Mutating a nanobody against a Thermoproteaceae DNA-binding protein

The target is a DNA-binding protein from Thermoproteaceae, possibly a single domain of it, with this sequence: MTLRYIAEGRLVGGRCTRCGGAFFPYSPICIHCGGEARPEEVPRSGVVLSYSVVHVSNGRFKTPYTVAIAKFGDFQLPGYVKEGPVDIGDEVVWEVGELEGDRWYYFRRLR

The starting nanobody, numbered sequentially rather than by an antibody scheme, is: QVQLAESGGGLVQPGGSLRLSCSASGGISDFMYVGWYRQAPGKQRELVASIYLPPLDVTNYADSVKGRFTISRDNVEKRVYLEMNNLKPEDTAVYYCNAIRDMEGYWGQGTQVTVSS

Folding the sequences together gives this model.
Amino acid sequence: MTLRYIAEGRLVGGRCTRCGGAFFPYSPICIHCGGEARPEEVPRSGVVLSYSVVHVSNGRFKTPYTVAIAKFGDFQLPGYVKEGPVDIGDEVVWEVGELEGDRWYYFRRLR
Amino acid sequence: QVQLAESGGGLVQPGGSLRLSCSASGGISDFMYVGWYRQAPGKQRELVASIYLPPLDVTNYADSVKGRFTISRDNVEKRVYLEMNNLKPEDTAVYYCNAIRDMEGYWGQGTQVTVSS
């Protein structure tokens, strides 16, 4: 799976022109109020809000792996953490590359 | 053009349960985000629950429904469900499905949920 902006190496969310809310991924319809939203680039760096370490999968995926929810400016999004571990409050950047055979994004710890 | 359809609404007594279903023409499995929203008479539409980033399927819930509602994806039936337990009169609303695929977003027409004695 991939999205057009992600295929271009970009993370693009929405900014609602009616309520001002941010969301990810981009849609012309705001997920908060249904108003018109414009595309907005997700800032490159963010902060980990929460994470989980997954030890069990369908047997085809490398385990263990870490999934985090991180805040990049006003955008919150989940992502795979490449070369974990992370903790709450850690700084991360998003990157686009190969993830499980798809062109997709993941997080990488800065510190 | 994608059409979203909600089903499973109805009248139920307080404490009861309902399961809402959201489907899309052509299937729901390639939608990155699916959210359930509700709007009661005289109130603004509010997010109830959302699920996104398959296969991770990260969930989020409004505080008013945490512990009572569960959102899930079924890739075999190609639907997203909202299981509502321990329903209260304040849960009475029209419930809408919202789904995002790539740069496209869609709303359903809504399904009525009424919680009354």
């Amino acid at each position: 799976m991939t999205l057009r902006y992600i295929a271009e190496g970009r993370l693009v969310g929405g900014r609602c022109t009616r309520c001002g809310g941010a969301f990810f991924p981009y849609s012309p319809i705001c997920i908060h109020c249904g108003g018109e939203a414009r595309p907005e680039e997700v800032p490159r760096s963010g902060v980990v809000l929460s994470y989980s370490v997954v030890h069990v999968s369908n047997g085809r995926f490398k385990t263990p792996y870490t999934v985090a929810i991180a805040k990049f400016g006003d955008f919150q999004l989940p992502g795979y953490v490449k070369e974990g571990p992370v903790d709450i409050g850690d700084e991360v950047v998003w990157e686009v590359g190969e993830l499980e055979g798809d062109r997709w994004y993941y997080f990488r710890r800065l510190r | 053009q994608v059409q979203l359809a909600e089903s499973g609404g109805g009248l139920v007594q307080p404490g009861g349960s309902l399961r809402l279903s959201c489907s899309a023409s052509g299937g729901i499995s390639d939608f990155m985000y699916v959210g359930w929203y509700r709007q009661a008479p005289g109130k603004q539409r509010e997010l109830v629950a959302s699920i996104y980033l398959p296969p991770l399927d990260v969930t989020n819930y409004a505080d008013s429904v945490k512990g009572r509602f569960t959102i899930s994806r079924d890739n075999v039936e190609k639907r997203v469900y909202l299981e509502m337990n321990n329903l209260k009169p304040e849960d009475t609303a029209v419930y809408y499905c919202n789904a995002i695929r790539d740069m496209e977003g869609y709303w359903g027409q809504g399904t009525q949920v009424t919680v009354s004695s």

Every structure and change in binding described here comes from calculation, not from measurement.

The first variant is D102Y. In the starting baseline, Asp102 of CDR3 rests against the target's Leu3 and Arg4, forming a salt bridge with the arginine and a hydrogen bond to its backbone. The mutation is predicted to be highly damaging. No reliable binding pose emerges, probably because a bulky, neutral ring cannot replace a small carboxylate beside this positive charge.

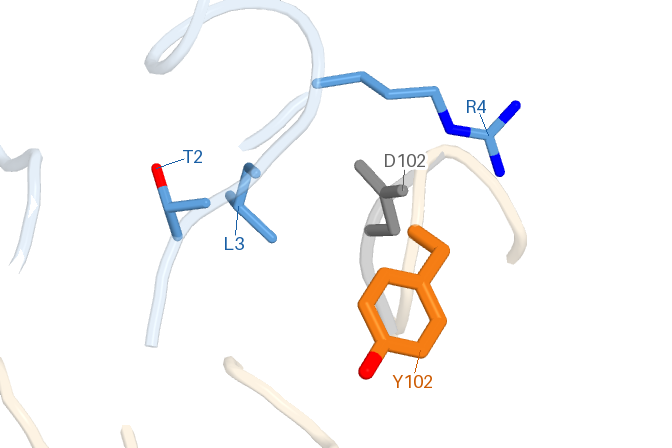
D102Y, laid onto the baseline pose near the target's Thr2, Leu3 and Arg4, with the old side chain gray, the new one orange and target residues blue. Each close-up shows one of several predicted models, with close polar atoms joined by dashes; a bond that most other predictions lack is treated as absent in the text.

L53I alters a CDR2 leucine that lies against the target's Pro78, Trp104 and Tyr105. The calculation strongly favors it, and it becomes the baseline. Ile53 keeps Pro78 and trades the two aromatic partners for the target's Phe24. Since the isomers are similarly hydrophobic, shape is the likely cause: leucine may fit awkwardly beside Trp104 and Tyr105.

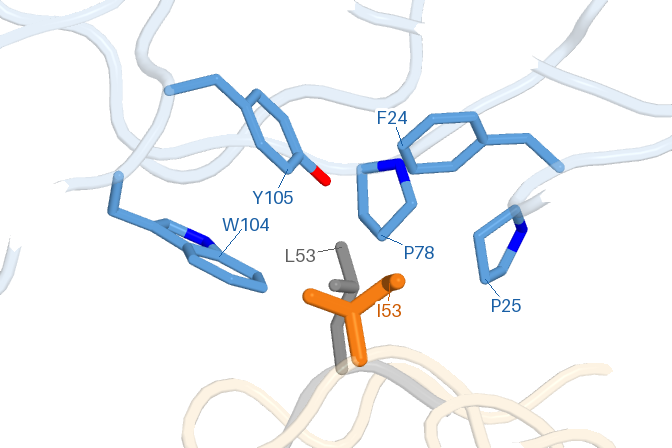
L53I with the target's Phe24, Pro25, Pro78, Trp104 and Tyr105.

I100H replaces a CDR3 isoleucine that contacts the target's Phe23, Ser27 and Ile31. This variant ranks far lower and has no dependable pose. A flat, polar imidazole is presumably a poor substitute for branched hydrocarbon in such a largely nonpolar site.

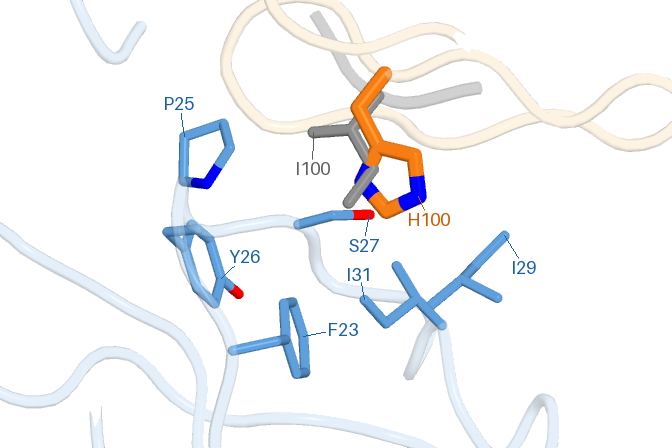
I100H among target residues including Phe23, Ser27 and Ile31.

M32F changes the CDR1 methionine that touches the target's Met1, Leu3, Pro25 and Trp104. It is computed to be very unfavorable. Phe32 gives up Met1 and reaches the target's Phe24 and Tyr105, while the binder's Tyr52 and Ile53 both lose Phe24, and Tyr52 its hydrogen bond to that residue's backbone. In this setting the rigid ring may displace CDR2, a cost that new contacts by the binder's Val58 and Trp107 apparently do not repay.

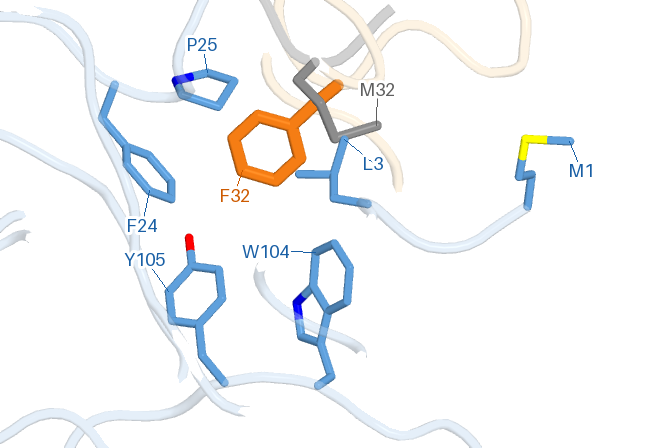
M32F with the target's Met1, Leu3, Phe24, Pro25, Trp104 and Tyr105.

M32F+Y33I+V58M combines the same methionine replacement with mutations at Tyr33 of CDR1, which touches the target's Ile31, and Val58 of CDR2, which touches its Pro78. The combination ranks much worse, and no convincing complex is obtained. M32F could account for this by itself, so little can be inferred about the other two.

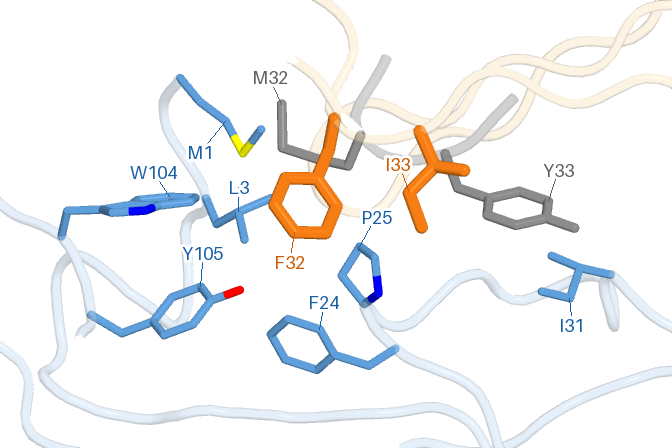
M32F and Y33I near target residues including Leu3, Pro25, Ile31 and Trp104.

M32F+V58Y+N98T again replaces Met32 and Val58, along with Asn98, a CDR3 residue that only grazes the target's Ile31. This variant is predicted to be advantageous and becomes the baseline. Phe32 now sits against the target's Met1, Leu3 and Trp104, away from Phe24. Tyr58 spreads across the strand residues Val67, Ile69 and Pro78 of the target, while Thr98 still only grazes Ile31. The binder's framework residue Tyr37 gains a hydrogen bond to the target's His32, and Ile53 loses its contacts. Broader coverage by Tyr58 is a plausible benefit, though no mutation can be credited individually. The effect of Phe32 evidently depends on its companions.

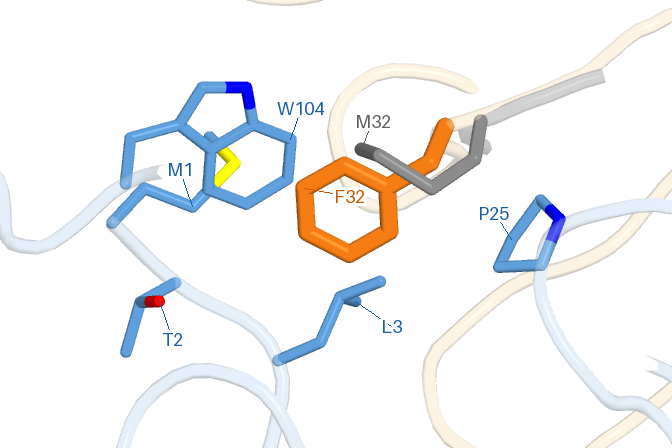
M32F in the triple variant, with the target's Met1, Thr2, Leu3, Pro25 and Trp104.

D102E lengthens the aspartate that contacts the target's Leu3 and Arg4 and hydrogen bonds to the Arg4 backbone. The calculation disfavors it. Glu102 keeps these interactions and adds a hydrogen bond to the backbone of the target's Tyr5, and the binder's Met103 gains a backbone bond to the target's Tyr26, although the bond from Tyr52 to Phe24 disappears. The contacts do not readily explain the result; the longer, more flexible acid may be costlier to hold in place.

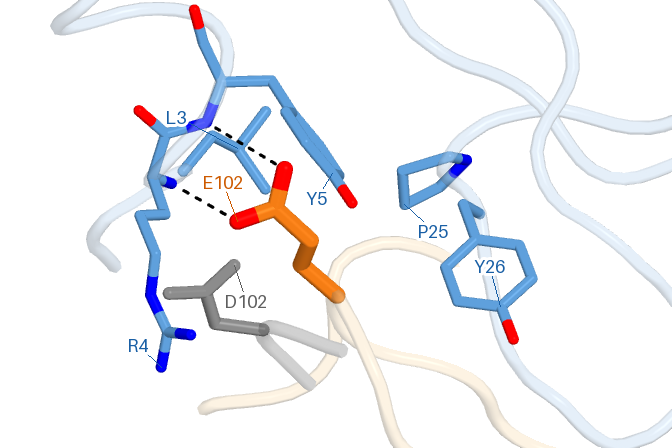
D102E with the target's Leu3, Arg4, Tyr5, Pro25 and Tyr26.

P55L replaces a CDR2 proline lying against the target's Phe61 and Trp104. It is predicted to be tolerated, with essentially no change, and the baseline stands. Leu55 retains only Trp104, which the binder's Pro54 now also reaches, while its Leu56 loses the target's Tyr80. These small exchanges seem to cancel.

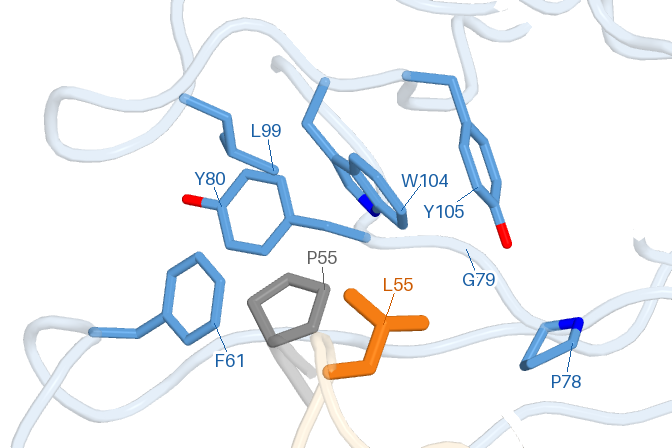
P55L among target residues including Phe61, Tyr80 and Trp104.

Y52H+Y58F+I100V alters CDR2 and CDR3. In the baseline, Tyr52 touches the target's Phe24 and Pro78 and hydrogen bonds to the Phe24 backbone; Tyr58 covers Val67, Ile69 and Pro78; and Ile100 meets Phe23, Pro25, Ser27 and Ile31. The variant is strongly disfavored and yields no trustworthy pose. Each replacement is slightly smaller than the original, so the fit may loosen in several places at once.

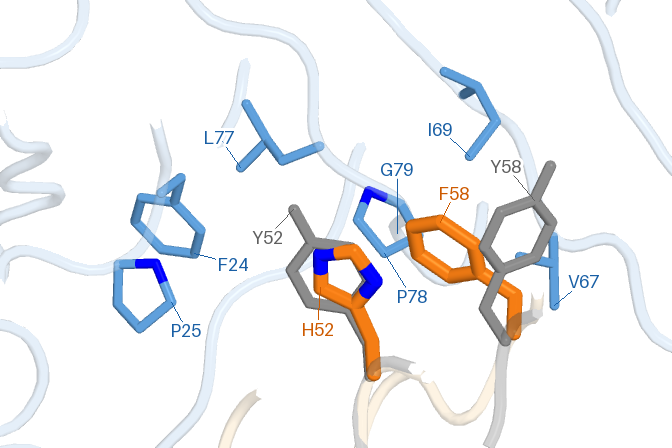
Y58F and Y52H, laid onto the baseline pose near target residues including Phe24, Val67, Ile69 and Pro78.

F32N+L56T+Y58V replaces Phe32 and Tyr58, whose partners are unchanged, and Leu56, a CDR2 residue contacting the target's Phe61, Val67, Gly79 and Tyr80. It ranks far below the baseline. The binder shifts on the target, where Asn32 retains only Trp104, Thr56 retains only Phe61, and Val58 lands on Tyr65 and Val67. The binder's Tyr37 also loses its hydrogen bonds to the target's Ile31 and His32. Removing so much hydrophobic surface probably leaves too little to hold the original orientation.

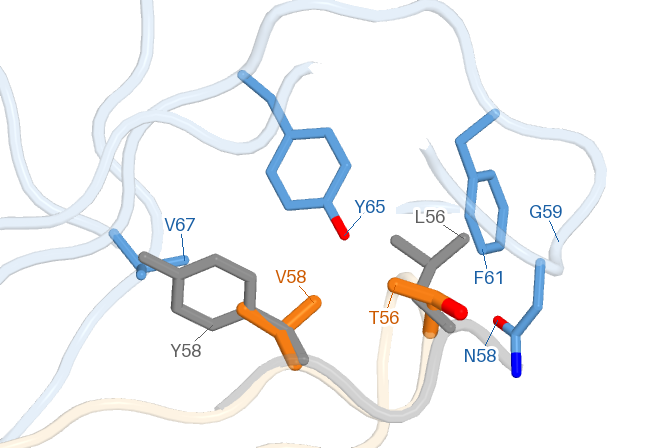
L56T and Y58V, with the old binder laid onto the new pose, near the target's Asn58, Gly59, Phe61, Tyr65 and Val67.

F32Y+I100K+D102R changes the phenylalanine beside the target's Leu3 and Trp104, the isoleucine beside its Phe23 and Ile31, and the aspartate beside its Arg4. The set is computed to be highly unfavorable, and no pose can be assigned with confidence. Arg102 would face a like charge and Lys100 would bring charge into a nonpolar site; either could be responsible.

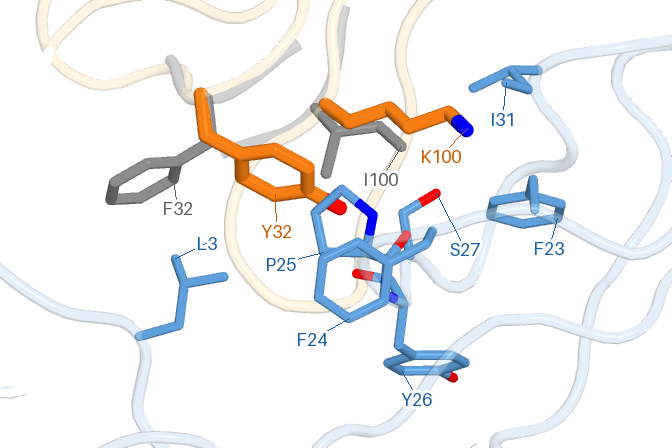
F32Y and I100K, laid onto the baseline pose near target residues including Leu3, Phe23, Pro25 and Ile31.

S29L+Y52F+G105F involves Ser29 of CDR1, which brushes the target's Met1; Tyr52, which hydrogen bonds to the backbone of the target's Phe24; and Gly105 of CDR3, which lightly touches the target's Ser27, Pro28 and Ile29. It is predicted to be severely damaging, with no well-defined pose. Phe52 lacks the tyrosine hydroxyl, and there may be no room for a ring at position 105, but the effects cannot be separated.

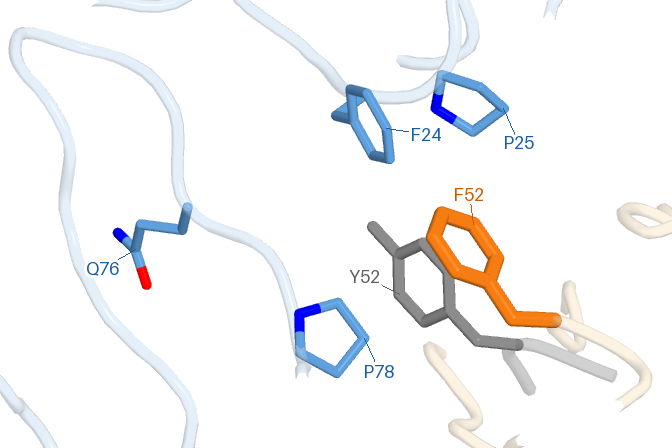
Y52F with the target's Phe24, Pro25, Gln76 and Pro78.

L56S puts a small polar residue in place of the leucine that contacts the target's Phe61, Val67, Gly79 and Tyr80. The variant ranks about level with the baseline, which is retained. Ser56 keeps only Phe61, and the binder's Pro54 picks up the target's Trp104. Despite its broad contact, Leu56 appears to contribute little, suggesting that L56T was not the main liability in F32N+L56T+Y58V.

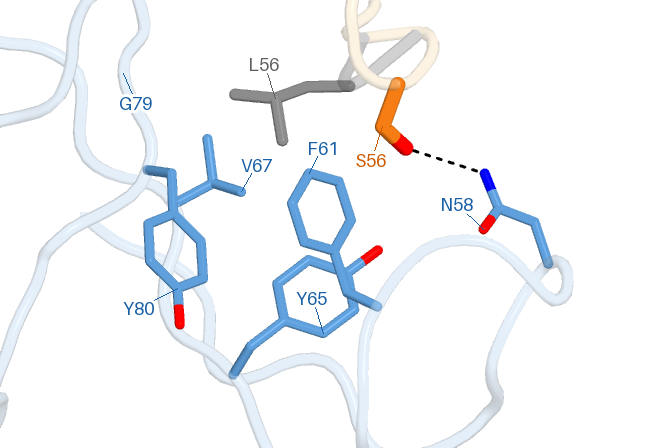
L56S among target residues including Phe61, Val67, Gly79 and Tyr80.

M103L exchanges the CDR3 methionine resting on the target's Tyr5 and Tyr26. The mutation is computed to be neutral and is not carried forward. Leu103 keeps both tyrosines and also touches the target's Arg4, so either medium-sized hydrophobic side chain seems to serve.

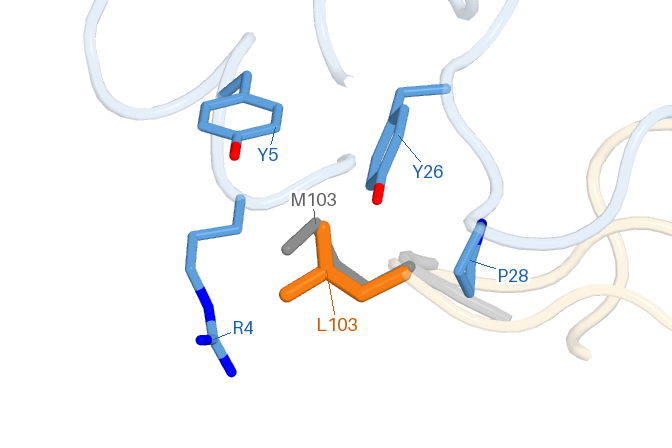
M103L with the target's Arg4, Tyr5, Tyr26 and Pro28.

I53G removes a CDR2 side chain that, in the current baseline, has no persistent contact with the target. The calculation favors this variant, making it the baseline. Gly53 has no steady partner either, and the binder's Tyr52 loses its hydrogen bond to the target's Phe24, so contacts do not explain the gain. Glycine may let the loop settle more comfortably. Together with L53I, this suggests that fit within the loop matters more here than direct contact.

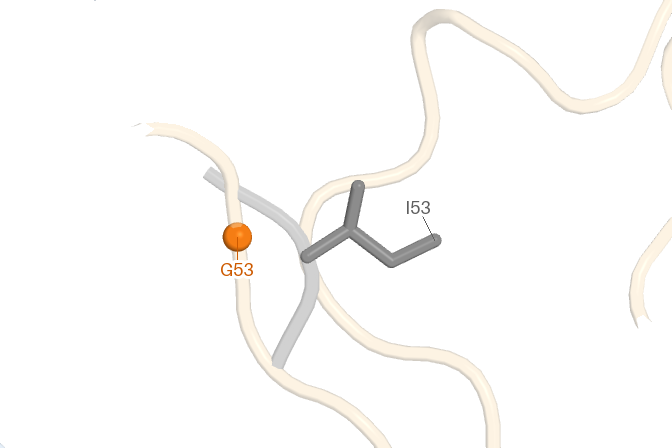
I53G, with no target residue near enough to be drawn.

F32L+Y52I+G105V replaces Phe32, now against the target's Met1, Leu3, Pro25 and Trp104; Tyr52, against its Pro78; and Gly105, whose backbone hydrogen bonds to its Ser27. The variant ranks far worse. In a shifted pose, Leu32 meets the target's Thr2, Leu3 and Trp104, Ile52 meets Phe24, Pro78 and Trp104, and Val105 only grazes Ser27. The binder's Tyr37 again loses its hydrogen bonds. The new nonpolar contacts probably cannot compensate for the lost polar anchors, though which mutation moves the binder is unclear.

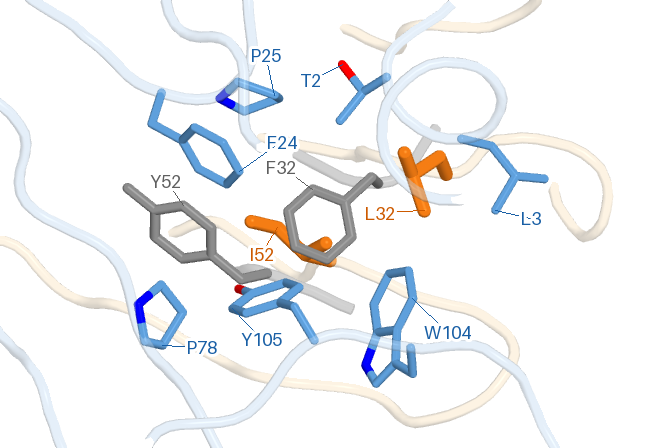
F32L and Y52I with target residues including Thr2, Leu3, Phe24, Pro78 and Trp104.

Y33L changes the CDR1 tyrosine that leans on the target's Ile31. It is computed to be unfavorable. Leu33 keeps Ile31 and adds the target's Pro25, but the hydrogen bonds from the binder's Tyr37 to the Ile31 backbone and from its Gly105 to the target's Ser27 both vanish. The tyrosine may help hold this target loop in register with the binder.

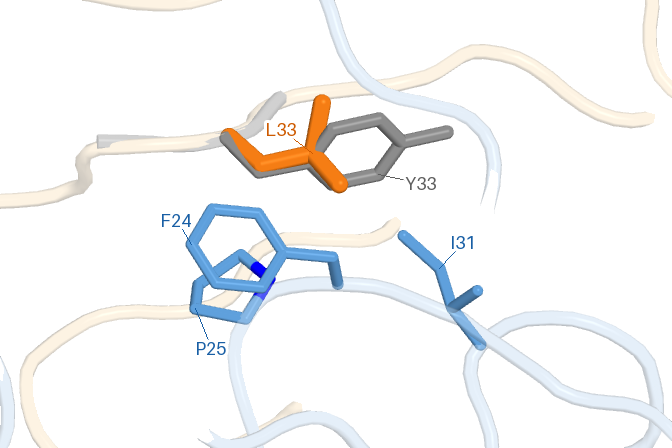
Y33L with the target's Phe24, Pro25 and Ile31.

P55I+Y58V+T98N replaces Pro55, which contacts the target's Phe61 and Trp104, and restores the starting residues in place of Tyr58, on the target's Ile69 and Pro78, and Thr98, on its Ile31. This variant ranks lower. On the target, Ile55 reaches Met1, Asp102 and Trp104, Val58 keeps only Pro78, and Asn98 still touches Ile31. The binder's Tyr37 loses the target's His32, and the binder's own Asp102 loses its salt bridge to Arg4, although Tyr52 regains its bond to Phe24. Since leucine is tolerated at position 55, the reversions are the likelier cause, but isoleucine there is not tested alone.

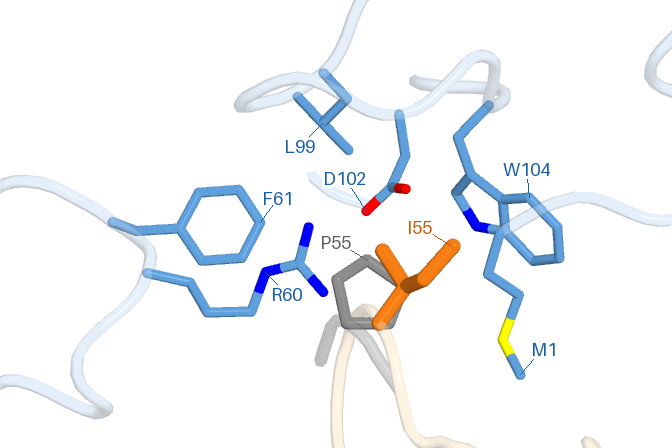
P55I with the target's Met1, Arg60, Phe61, Leu99, Asp102 and Trp104.

The best design overall carries M32F+L53G+V58Y+N98T. It has a confidently modelled interface and ranks far higher than the starting nanobody. Its sequence is: QVQLAESGGGLVQPGGSLRLSCSASGGISDFFYVGWYRQAPGKQRELVASIYGPPLDYTNYADSVKGRFTISRDNVEKRVYLEMNNLKPEDTAVYYCTAIRDMEGYWGQGTQVTVSS

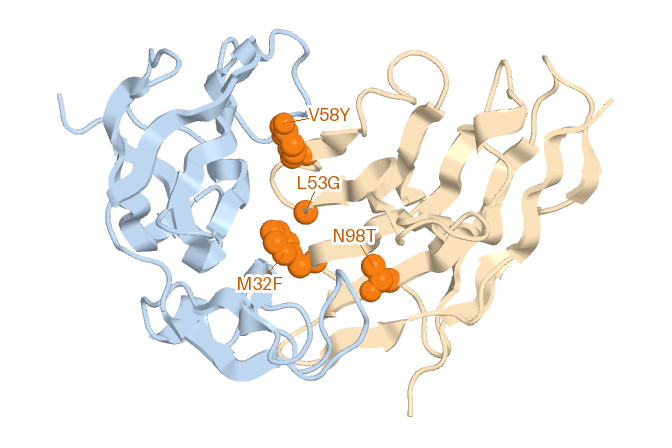
The whole final complex, with the target pale blue, the binder pale orange and the side chains that differ from the start as orange spheres.

Against this target, the predictions favor a short acid at binder position 102, facing the target's Arg4, and a branched hydrophobic residue, Ile100, against its Phe23, Pro25, Ser27 and Ile31. The same target loop receives hydrogen bonds from the binder's Tyr37, Gly105 and Trp107, and aromatic Tyr33 appears to support this arrangement. Position 103 accepts methionine or leucine beside the target's Tyr5 and Tyr26.

Elsewhere, the predictions favor Phe32 on the target's Met1, Leu3, Pro25 and Trp104 when it is accompanied by Tyr58, over the target's Ile69 and Pro78, and by Thr98. Glycine is preferred at binder position 53, while positions 55 and 56 allow some latitude. Tyr52 and Gly105 are best retained, although they are replaced only in combinations. The changes to avoid are a longer, bulkier or positive residue at 102, a polar one at 100, loss of the ring at 33, and shrinking several hydrophobic contacts at once.